The target is alpha-ribazole phosphatase from Opitutaceae, and the binder is an 85-residue minibinder. All structures and binding outcomes described here are computed predictions, not measurements.

Target sequence: MNTGCIKNKTTQTGMSVLPSRSASRVVLIRHTRVDVAPGVCYGRTDVPLASTFAGEATAALSLMPWPPSEIWTSPASRCTRLAEHFGISNIRVDPRLLELDFGEWENRAWESFRSPRSEAWALDPMRVRPPGGETGEELHARVGAARDEILSRIAADENGALRIAIITHAGVIRSWLAHASGRGLMDFFGETVPHGSPLAVA

Starting binder sequence: MSKRFKAKSQAYNLAAFLYDVGAHSEDLRLLLEYLAEEGNLTAEEIREEMREFFLEVVGITEEEWEELKKLVSDEEIEKAIKERR

Folding the sequences together gives this model.
């Protein structure tokens, strides 16, 4: 049975077929798992991929609702390596898609820098700044700017041919979902963001 | 959606986020402080609630829970209960 032929297009009577992931023009993908000890902080730090990368990358491709015509990727190698696995040349590297900059906490065990500031950060990641790093509000703003640009590109594409995959990090995905819903980023902190799992969005 | 779910979801959302970023002791401590303030739970009930949250909602394995739970001692739980008075 070919049920994948259910169309999302509005019919002449205004009646629509059940929605599917293929109606979306944007997919968000968190990079695959990394080879870093549990409890080590990394955001901007470039870390090695887990030995499962090839299998995870292949699975991510198989889960895509369509082949992307364009990829936007975080410059982190854990993201660009996945982007390269898609085998298309139309790849934009955009630093606005980087994970939160944890500053001086980067590449250290969380327990090793536990302090009044890291405890305050845990209670309010939106406003408390890791030393030399970035607040959640600053991440949210740059993700919003990237999202606005991507959605403008899609809106300008009258043929409806653009299919954009965005390869990025959990914090960026949560921020995108918050912008899409009109709700604050903290409402999405509990959102599960599996590695290498495409998420179709508006 | 009940009012209880929304109030509970704020503390649980932060705990899940902290686990995801690897801030392991911070996730447990935040959840512990919430549970010690929110109810008349015993230390055993608080530990079981934390266990259920991480296994069922965050989706970690039993092995991961056994390692995570070491970051908060029974003494720390009892202290948090006393301090909420």
């Amino acid at each position: 049975m070919n049920t994948g032929c259910i169309k999302n297009k509005t019919t002449q009577t205004g009646m629509s077929v059940l929605p599917s992931r293929s109606a979306s023009r944007v997919v968000l993908i968190r990079h695959t798992r990394v080879d870093v000890a549990p409890g080590v902080c990394y955001g901007r730090t470039d870390v090695p991929l887990a030995s499962t990368f090839a299998g995870e990358a292949t699975a991510a491709l198989s889960l895509m609702p369509w082949p992307p015509s364009e990829i936007w990727t975080s410059p982190a190698s854990r993201c660009t390596r996945l982007a390269e696995h898609f085998g298309i040349s139309n790849i934009r590297v955009d630093p606005r898609l980087l994970e939160l900059d944890f500053g001086e906490w980067e590449n250290r065990a969380w327990e090793s820098f536990r302090s009044p500031r890291s405890e305050a950060w845990a209670l309010d990641p939106m406003r408390v700044r890791p030393p030399g790093g970035e607040t959640g509000e600053e991440l949210h703003a740059r993700v919003g700017a990237a999202r606005d640009e991507i959605l403008s590109r899609i809106a300008a594409d009258e043929n409806g041919a653009l299919r954009i995959a965005i390869i990025t990090h959990a914090g960026v995905i949560r921020s995108w979902l918050a912008h899409a819903s009109g709700r604050g980023l903290m409402d999405f902190f509990g959102e599960t963001v599996p590695h290498g799992s495409p998420l179709a969005v508006a | 959606m009940s009012k209880r779910f929304k109030a509970k979801s704020q503390a649980y959302n932060l705990a899940a986020f902290l686990y995801d970023v690897g801030a392991h002791s911070e996730d447990l401590r935040l959840l512990l402080e919430y549970l010690a303030e929110e109810g008349n739970l015993t230390a055993e009930e608080i530990r079981e609630e934390m266990r259920e949250f991480f296994l069922e909602v965050v989706g970690i394995t039993e092995e991961e829970w056994e390692e995570l739970k070491k970051l908060v001692s029974d003494e720390e739980i009892e202290k948090a209960i006393k301090e909420r008075r």

The site on the target combines a largely nonpolar surface (Trp110, Trp121, Ala122, Leu123, Pro125 and Phe189) with the charged residues Arg30, Arg174, Glu111, Arg114 and Glu119. The starting binder meets it with its first two helices and the loop between them. Each trial is compared with the baseline, the best design up to that point.

Trial 1 is F17W/S25D/E26R. Binder Phe17 packs against target Trp121, Pro125 and Phe189, Ser25 hydrogen-bonds to target Glu111, and Glu26 lies against target Ala122, near Glu119. With these replacements, the predicted complex seems far more loosely bound, and no reliable pose emerges. An oversized indole or a carboxylate facing Glu111 could be responsible, but the effects cannot be separated.

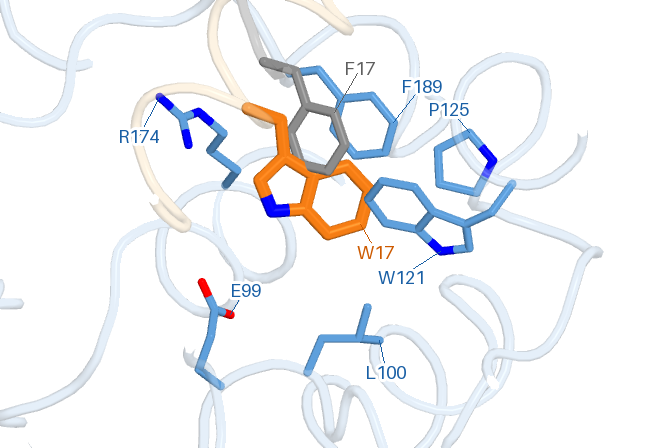
F17W is shown with target Trp121, Pro125 and Phe189, with the old side chain gray, the new one orange and target residues blue. The close-ups each come from a single predicted structure, whose polar contacts are dashed; the text goes by what most predictions agree on, which may be fewer bonds.

Trial 2 is A23N, in the connecting loop, where alanine rests on target Trp110. With A23N in place, the target is predicted to be engaged far better, and the variant becomes the baseline. Asparagine touches the same tryptophan, so the contacts do not explain the gain; it may suit the loop's conformation.

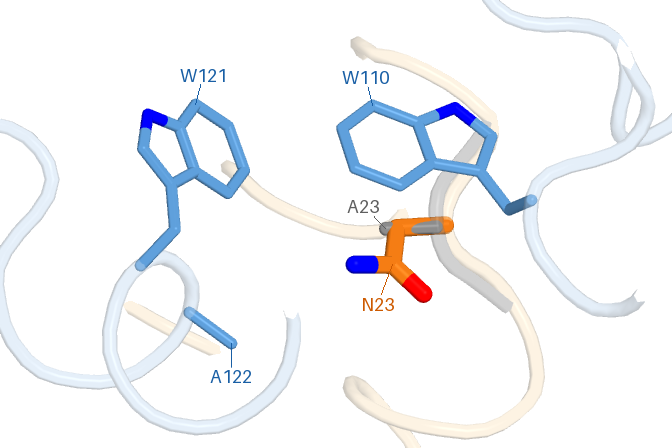
A23N is shown with target Trp110, Trp121 and Ala122.

Trial 3 is L18K/N23L/S25T/L30Q. Binder Leu18 contacts target Trp121 and Ala122, Asn23 contacts Trp110, Ser25 bonds to Glu111, and Leu30 contacts Leu123. The set sharply reduces predicted affinity and leaves the binding mode uncertain. A charge beside Trp121 or the loss of Asn23 may contribute, though neither is isolated.

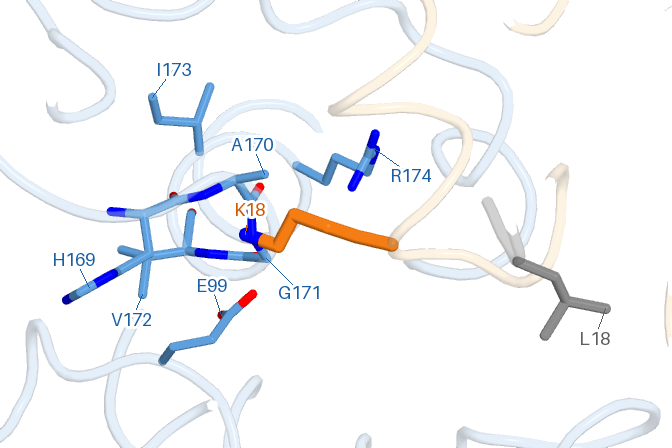
L18K is overlaid on the baseline pose, with target Glu99, His169, Ala170 and Arg174.

Trial 4 is V21L. Binder Val21, in helix 1, packs against target Trp110 and Trp121 and makes a backbone hydrogen bond to Trp110. The result is a large predicted loss of affinity, without a dependable pose. Leucine offers the same backbone, so its longer side chain probably fits poorly against the tryptophans.

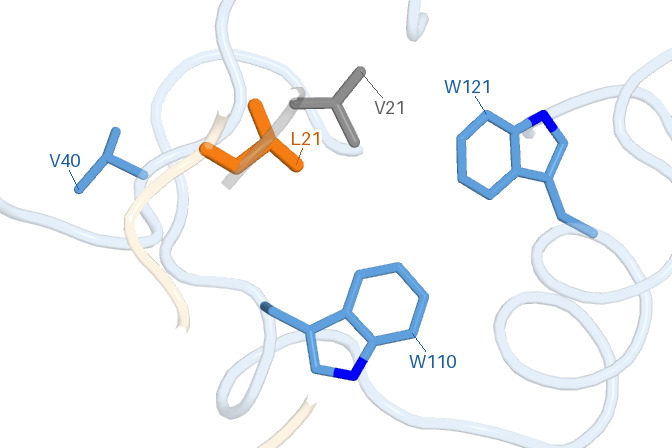
V21L is shown with target Val40, Trp110 and Trp121.

Trial 5 is L14V/F17Y/H24Y. Binder Leu14 touches target Phe189, Phe17 sits against Trp121, Pro125 and Phe189, and His24 grazes Gly39. Swapping these in is expected to leave a much weaker binder, whose placement is unresolved. Both helix 1 replacements alter the packing around Phe189, which may be the cause.

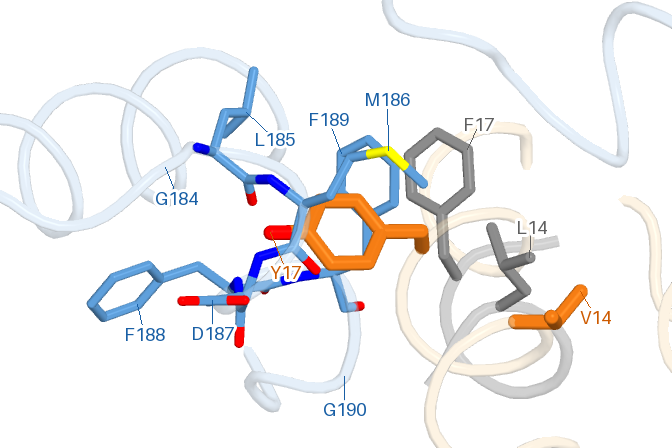
F17Y and L14V are overlaid on the baseline pose, with target Met186, Phe188 and Phe189.

Trial 6 is F17Y alone, adding a hydroxyl to the ring that contacts target Trp121, Pro125 and Phe189. Modeling suggests that the binder loses much of its affinity, again with no settled pose. In this background the hydroxyl may lack room or a polar partner, and this replacement could suffice to explain trial 5.

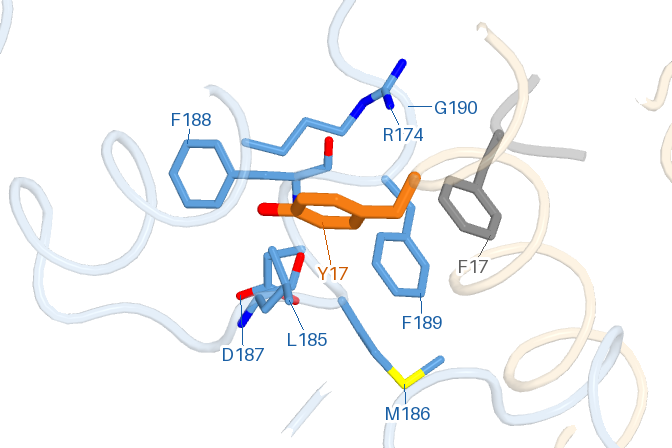
F17Y is overlaid on the baseline pose, with target Arg174, Phe188 and Phe189.

Trial 7 is Q10L/L18H/V21I. Binder Gln10 brushes target Met186, Leu18 contacts Trp121 and Ala122, and Val21 lies against Trp110 and Trp121. The modeled complex seems much more loosely bound and has no well-defined arrangement. Crowding at position 21 would agree with trial 4, although the other replacements may share the blame.

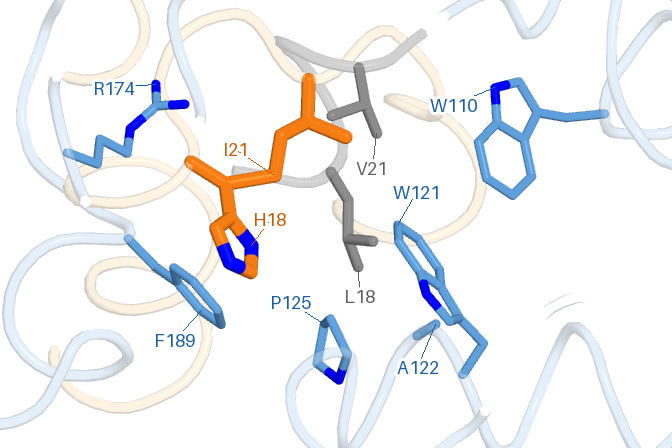
L18H and V21I are overlaid on the baseline pose, with target Trp110, Trp121 and Ala122.

Trial 8 is D20W. Binder Asp20, in helix 1, forms salt bridges with target Arg30 and Arg174. Predicted engagement is far worse than the baseline's, and the binder cannot be placed with confidence. Tryptophan cannot form either bridge and likely forces a bulky ring into a site suited to a small anion.

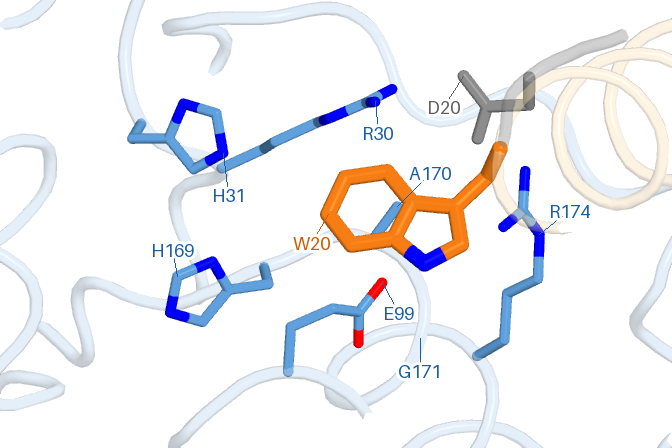
D20W is overlaid on the baseline pose, with target Arg30, His169 and Arg174.

Trial 9 is L18N, replacing the leucine that packs against target Trp121 and Ala122. The replacement enhances predicted affinity and is carried forward. Asn18 still touches Ala122 and now hydrogen-bonds to its backbone. Binder Gln10 also gains packing and a hydrogen bond to the backbone of target Met186, while Asn13 reaches Phe189. A short amide with an available partner may let helix 1 seat better.

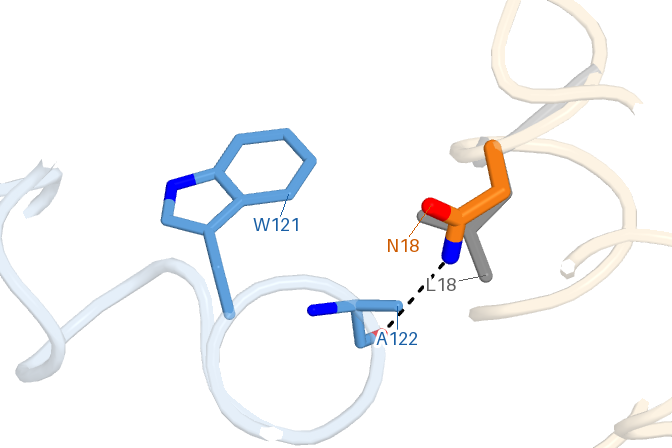
L18N is shown with target Trp121 and Ala122.

Trial 10 is S25E, at the helix 2 serine that hydrogen-bonds to target Glu111. The variant shows a large predicted loss of affinity and yields no trustworthy pose. In this baseline, exchanging a hydrogen-bond donor for a like charge beside Glu111 is plausibly costly.

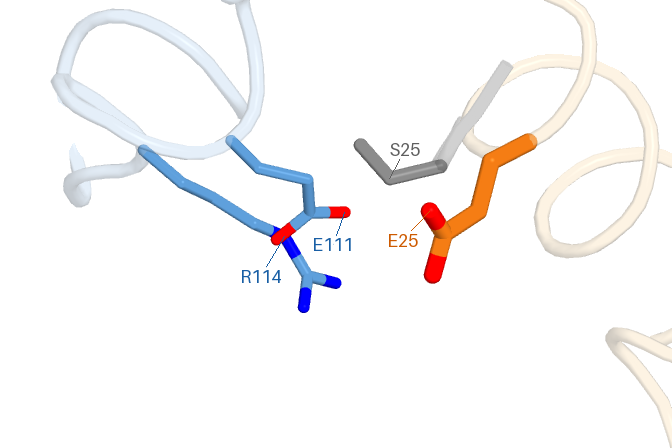
S25E is overlaid on the baseline pose, with target Glu111 and Arg114.

Trial 11 is N18L/E26M/E37S. Binder Asn18 bonds to the backbone of target Ala122, and Glu37 has no stable contact. Glu26 bridges to target Arg114 and packs against Ala122 and the like-charged Glu119. These replacements are expected to leave a much weaker binder. Leu18 touches Trp121, Met26 contacts Trp110, Trp121 and Ala122, and Ser37 stays off the interface. The hydrogen bonds from Asn18 and Gln10 both disappear, so undoing trial 9 is a likely contributor.

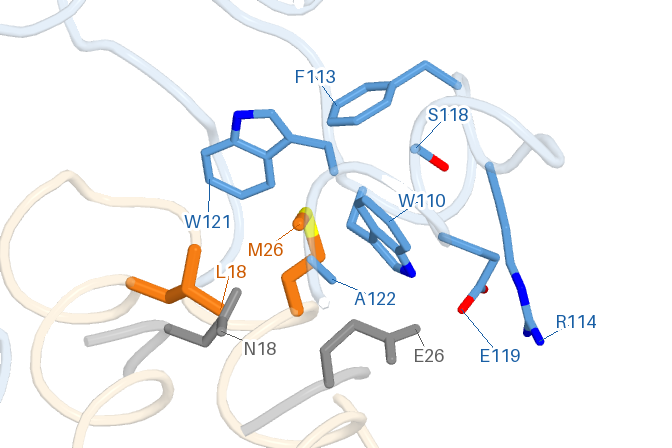
E26M and N18L are shown with target Trp110, Arg114, Glu119, Trp121 and Ala122.

Trial 12 is F17Y/E26M/L30I. Binder Phe17 contacts target Trp121, Pro125 and Phe189, Glu26 sits among Arg114, Glu119 and Ala122, and Leu30 contacts Ala122 and Leu123. Modeling suggests that the binder gains affinity, and all three replacements enter the baseline. Tyr17 and Ile30 keep their predecessors' partners. Met26 packs against Glu119 and Ala122, giving up the salt bridge but perhaps relieving repulsion from Glu119. No single replacement can be credited. Given trial 6, tolerance of Tyr17 apparently depends on its context, which now includes Asn18.

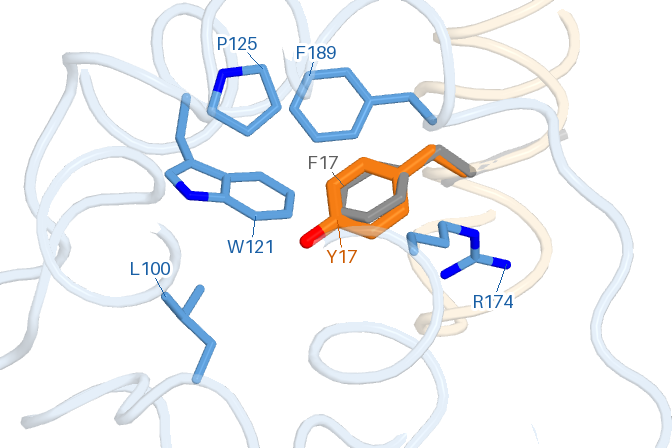
F17Y is shown with target Leu100, Trp121, Pro125 and Phe189.

Trial 13 is F5Y, at a binder loop residue with no persistent target contact. The predicted complex seems about as tightly bound, and the baseline is retained. Tyrosine also stays clear of the target, consistent with the lack of effect.

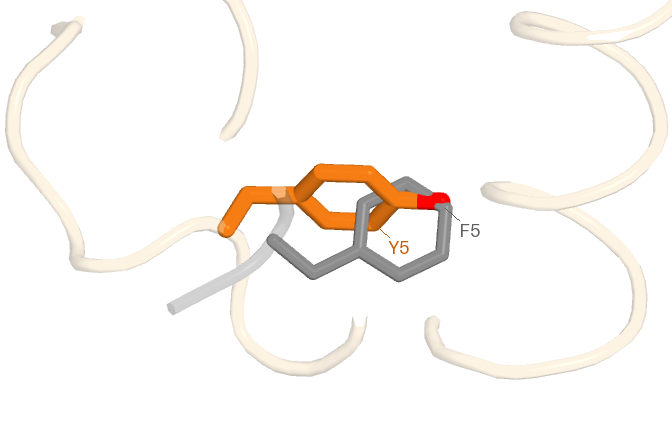
F5Y is shown with no target residue close enough to be drawn.

Trial 14 is N13G/S25E/D27S/K82E. Binder Asn13 packs against target Phe189 and Gly190, Ser25 by now only skims Glu111 and Arg114, and Asp27 and Lys82 make no lasting contact. The target is predicted to be engaged better, and the set is adopted. Glu25 forms a salt bridge with Arg114 while lying against the like-charged Glu111. Gly13 makes only faint contact, and positions 27 and 82 remain free. Binder Arg4 and Phe5 now reach target Leu123, while Gln10 leaves Met186. Unlike in trial 10, the serine has no hydrogen bond to lose, which may explain why glutamate is accepted, but the gain belongs to the whole set.

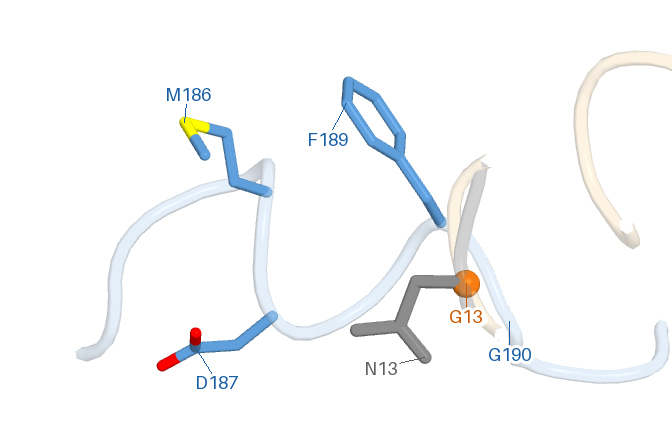
N13G is shown with target Met186, Phe189 and Gly190.

Trial 15 is E25D, shortening the side chain that bridges to target Arg114 and abuts Glu111. The replacement is essentially neutral for predicted affinity, so Glu25 stays. Aspartate keeps the bridge and withdraws from Glu111, suggesting that charge matters more than length here.

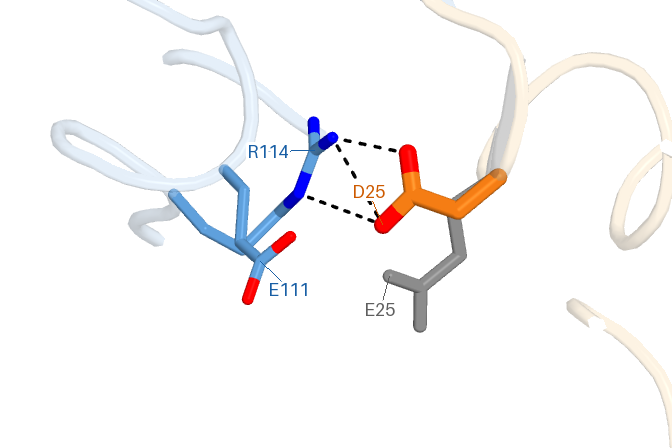
E25D is shown with target Glu111 and Arg114.

Trial 16 is N23D/M26R/R29Q. Binder Asn23 rests on target Trp110, Met26 contacts Glu119 and Ala122, and Arg29 bridges to Glu119 while lying near Arg114. The variant shows a predicted loss of affinity and is not kept. Asp23 still touches Trp110 and pairs with Arg114, but approaches Glu111, and binder Glu25 loses its bridge. Arg26 packs against Ala122 and the like-charged Arg114, and Gln29 has no stable partner. One new salt bridge probably cannot offset the lost pairs and added repulsion.

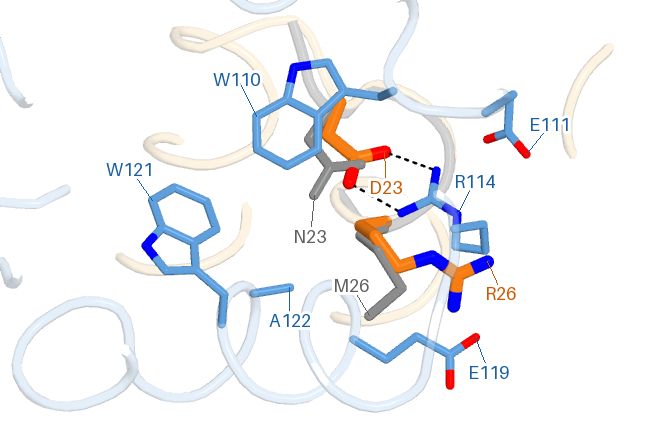
M26R and N23D are shown with target Trp110, Glu111, Arg114 and Glu119.

The best design overall comes from trial 14. It carries N13G/F17Y/N18N's precursor-free set of changes, namely N13G/F17Y/L18N/A23N/S25E/E26M/D27S/L30I/K82E, and is predicted to bind far better than the start, with a confidently modeled interface.

Final binder sequence: MSKRFKAKSQAYGLAAYNYDVGNHEMSLRILLEYLAEEGNLTAEEIREEMREFFLEVVGITEEEWEELKKLVSDEEIEKAIEERR

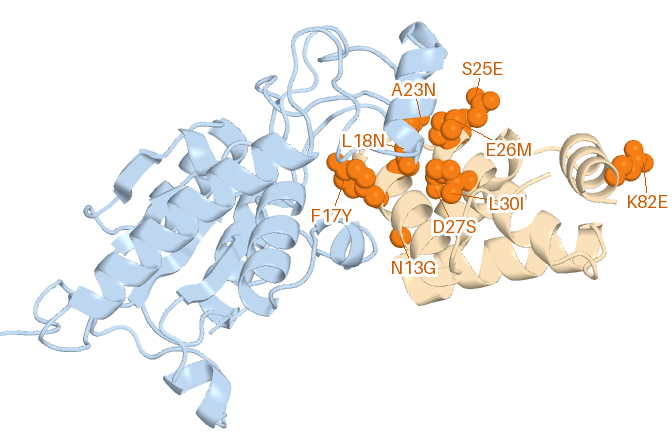
The final complex is shown with the target pale blue, the binder pale orange and the side chains that differ from the start as orange spheres.

The predictions favor a binder whose first helix presents aspartate at position 20 to target Arg30 and Arg174, and a compact valine at 21 to Phe102, Trp110 and Trp121. Binder Leu14 and a phenylalanine or, in a suitable context, tyrosine at 17 cover target Pro125 and Phe189. Asparagine is preferred at 18, where it bonds to the backbone of Ala122, and at 23, against Trp110. On helix 2, the favored arrangement places nonpolar residues at 26 and 30 against target Ala122 and Leu123, Arg29 opposite Glu119, and either acidic residue at 25 opposite Arg114. Binder Arg4 and Phe5 add packing on Leu123, and Val57 adds a backbone hydrogen bond to target Thr192.

The predictions argue against extra bulk at 21, replacing Asp20 with a large neutral ring, and charge changes that disrupt the pairing with Arg114 and Glu119. Tyr17 and Glu25 each fail alone in earlier baselines yet belong to the best design, so they are best judged together with their neighbors.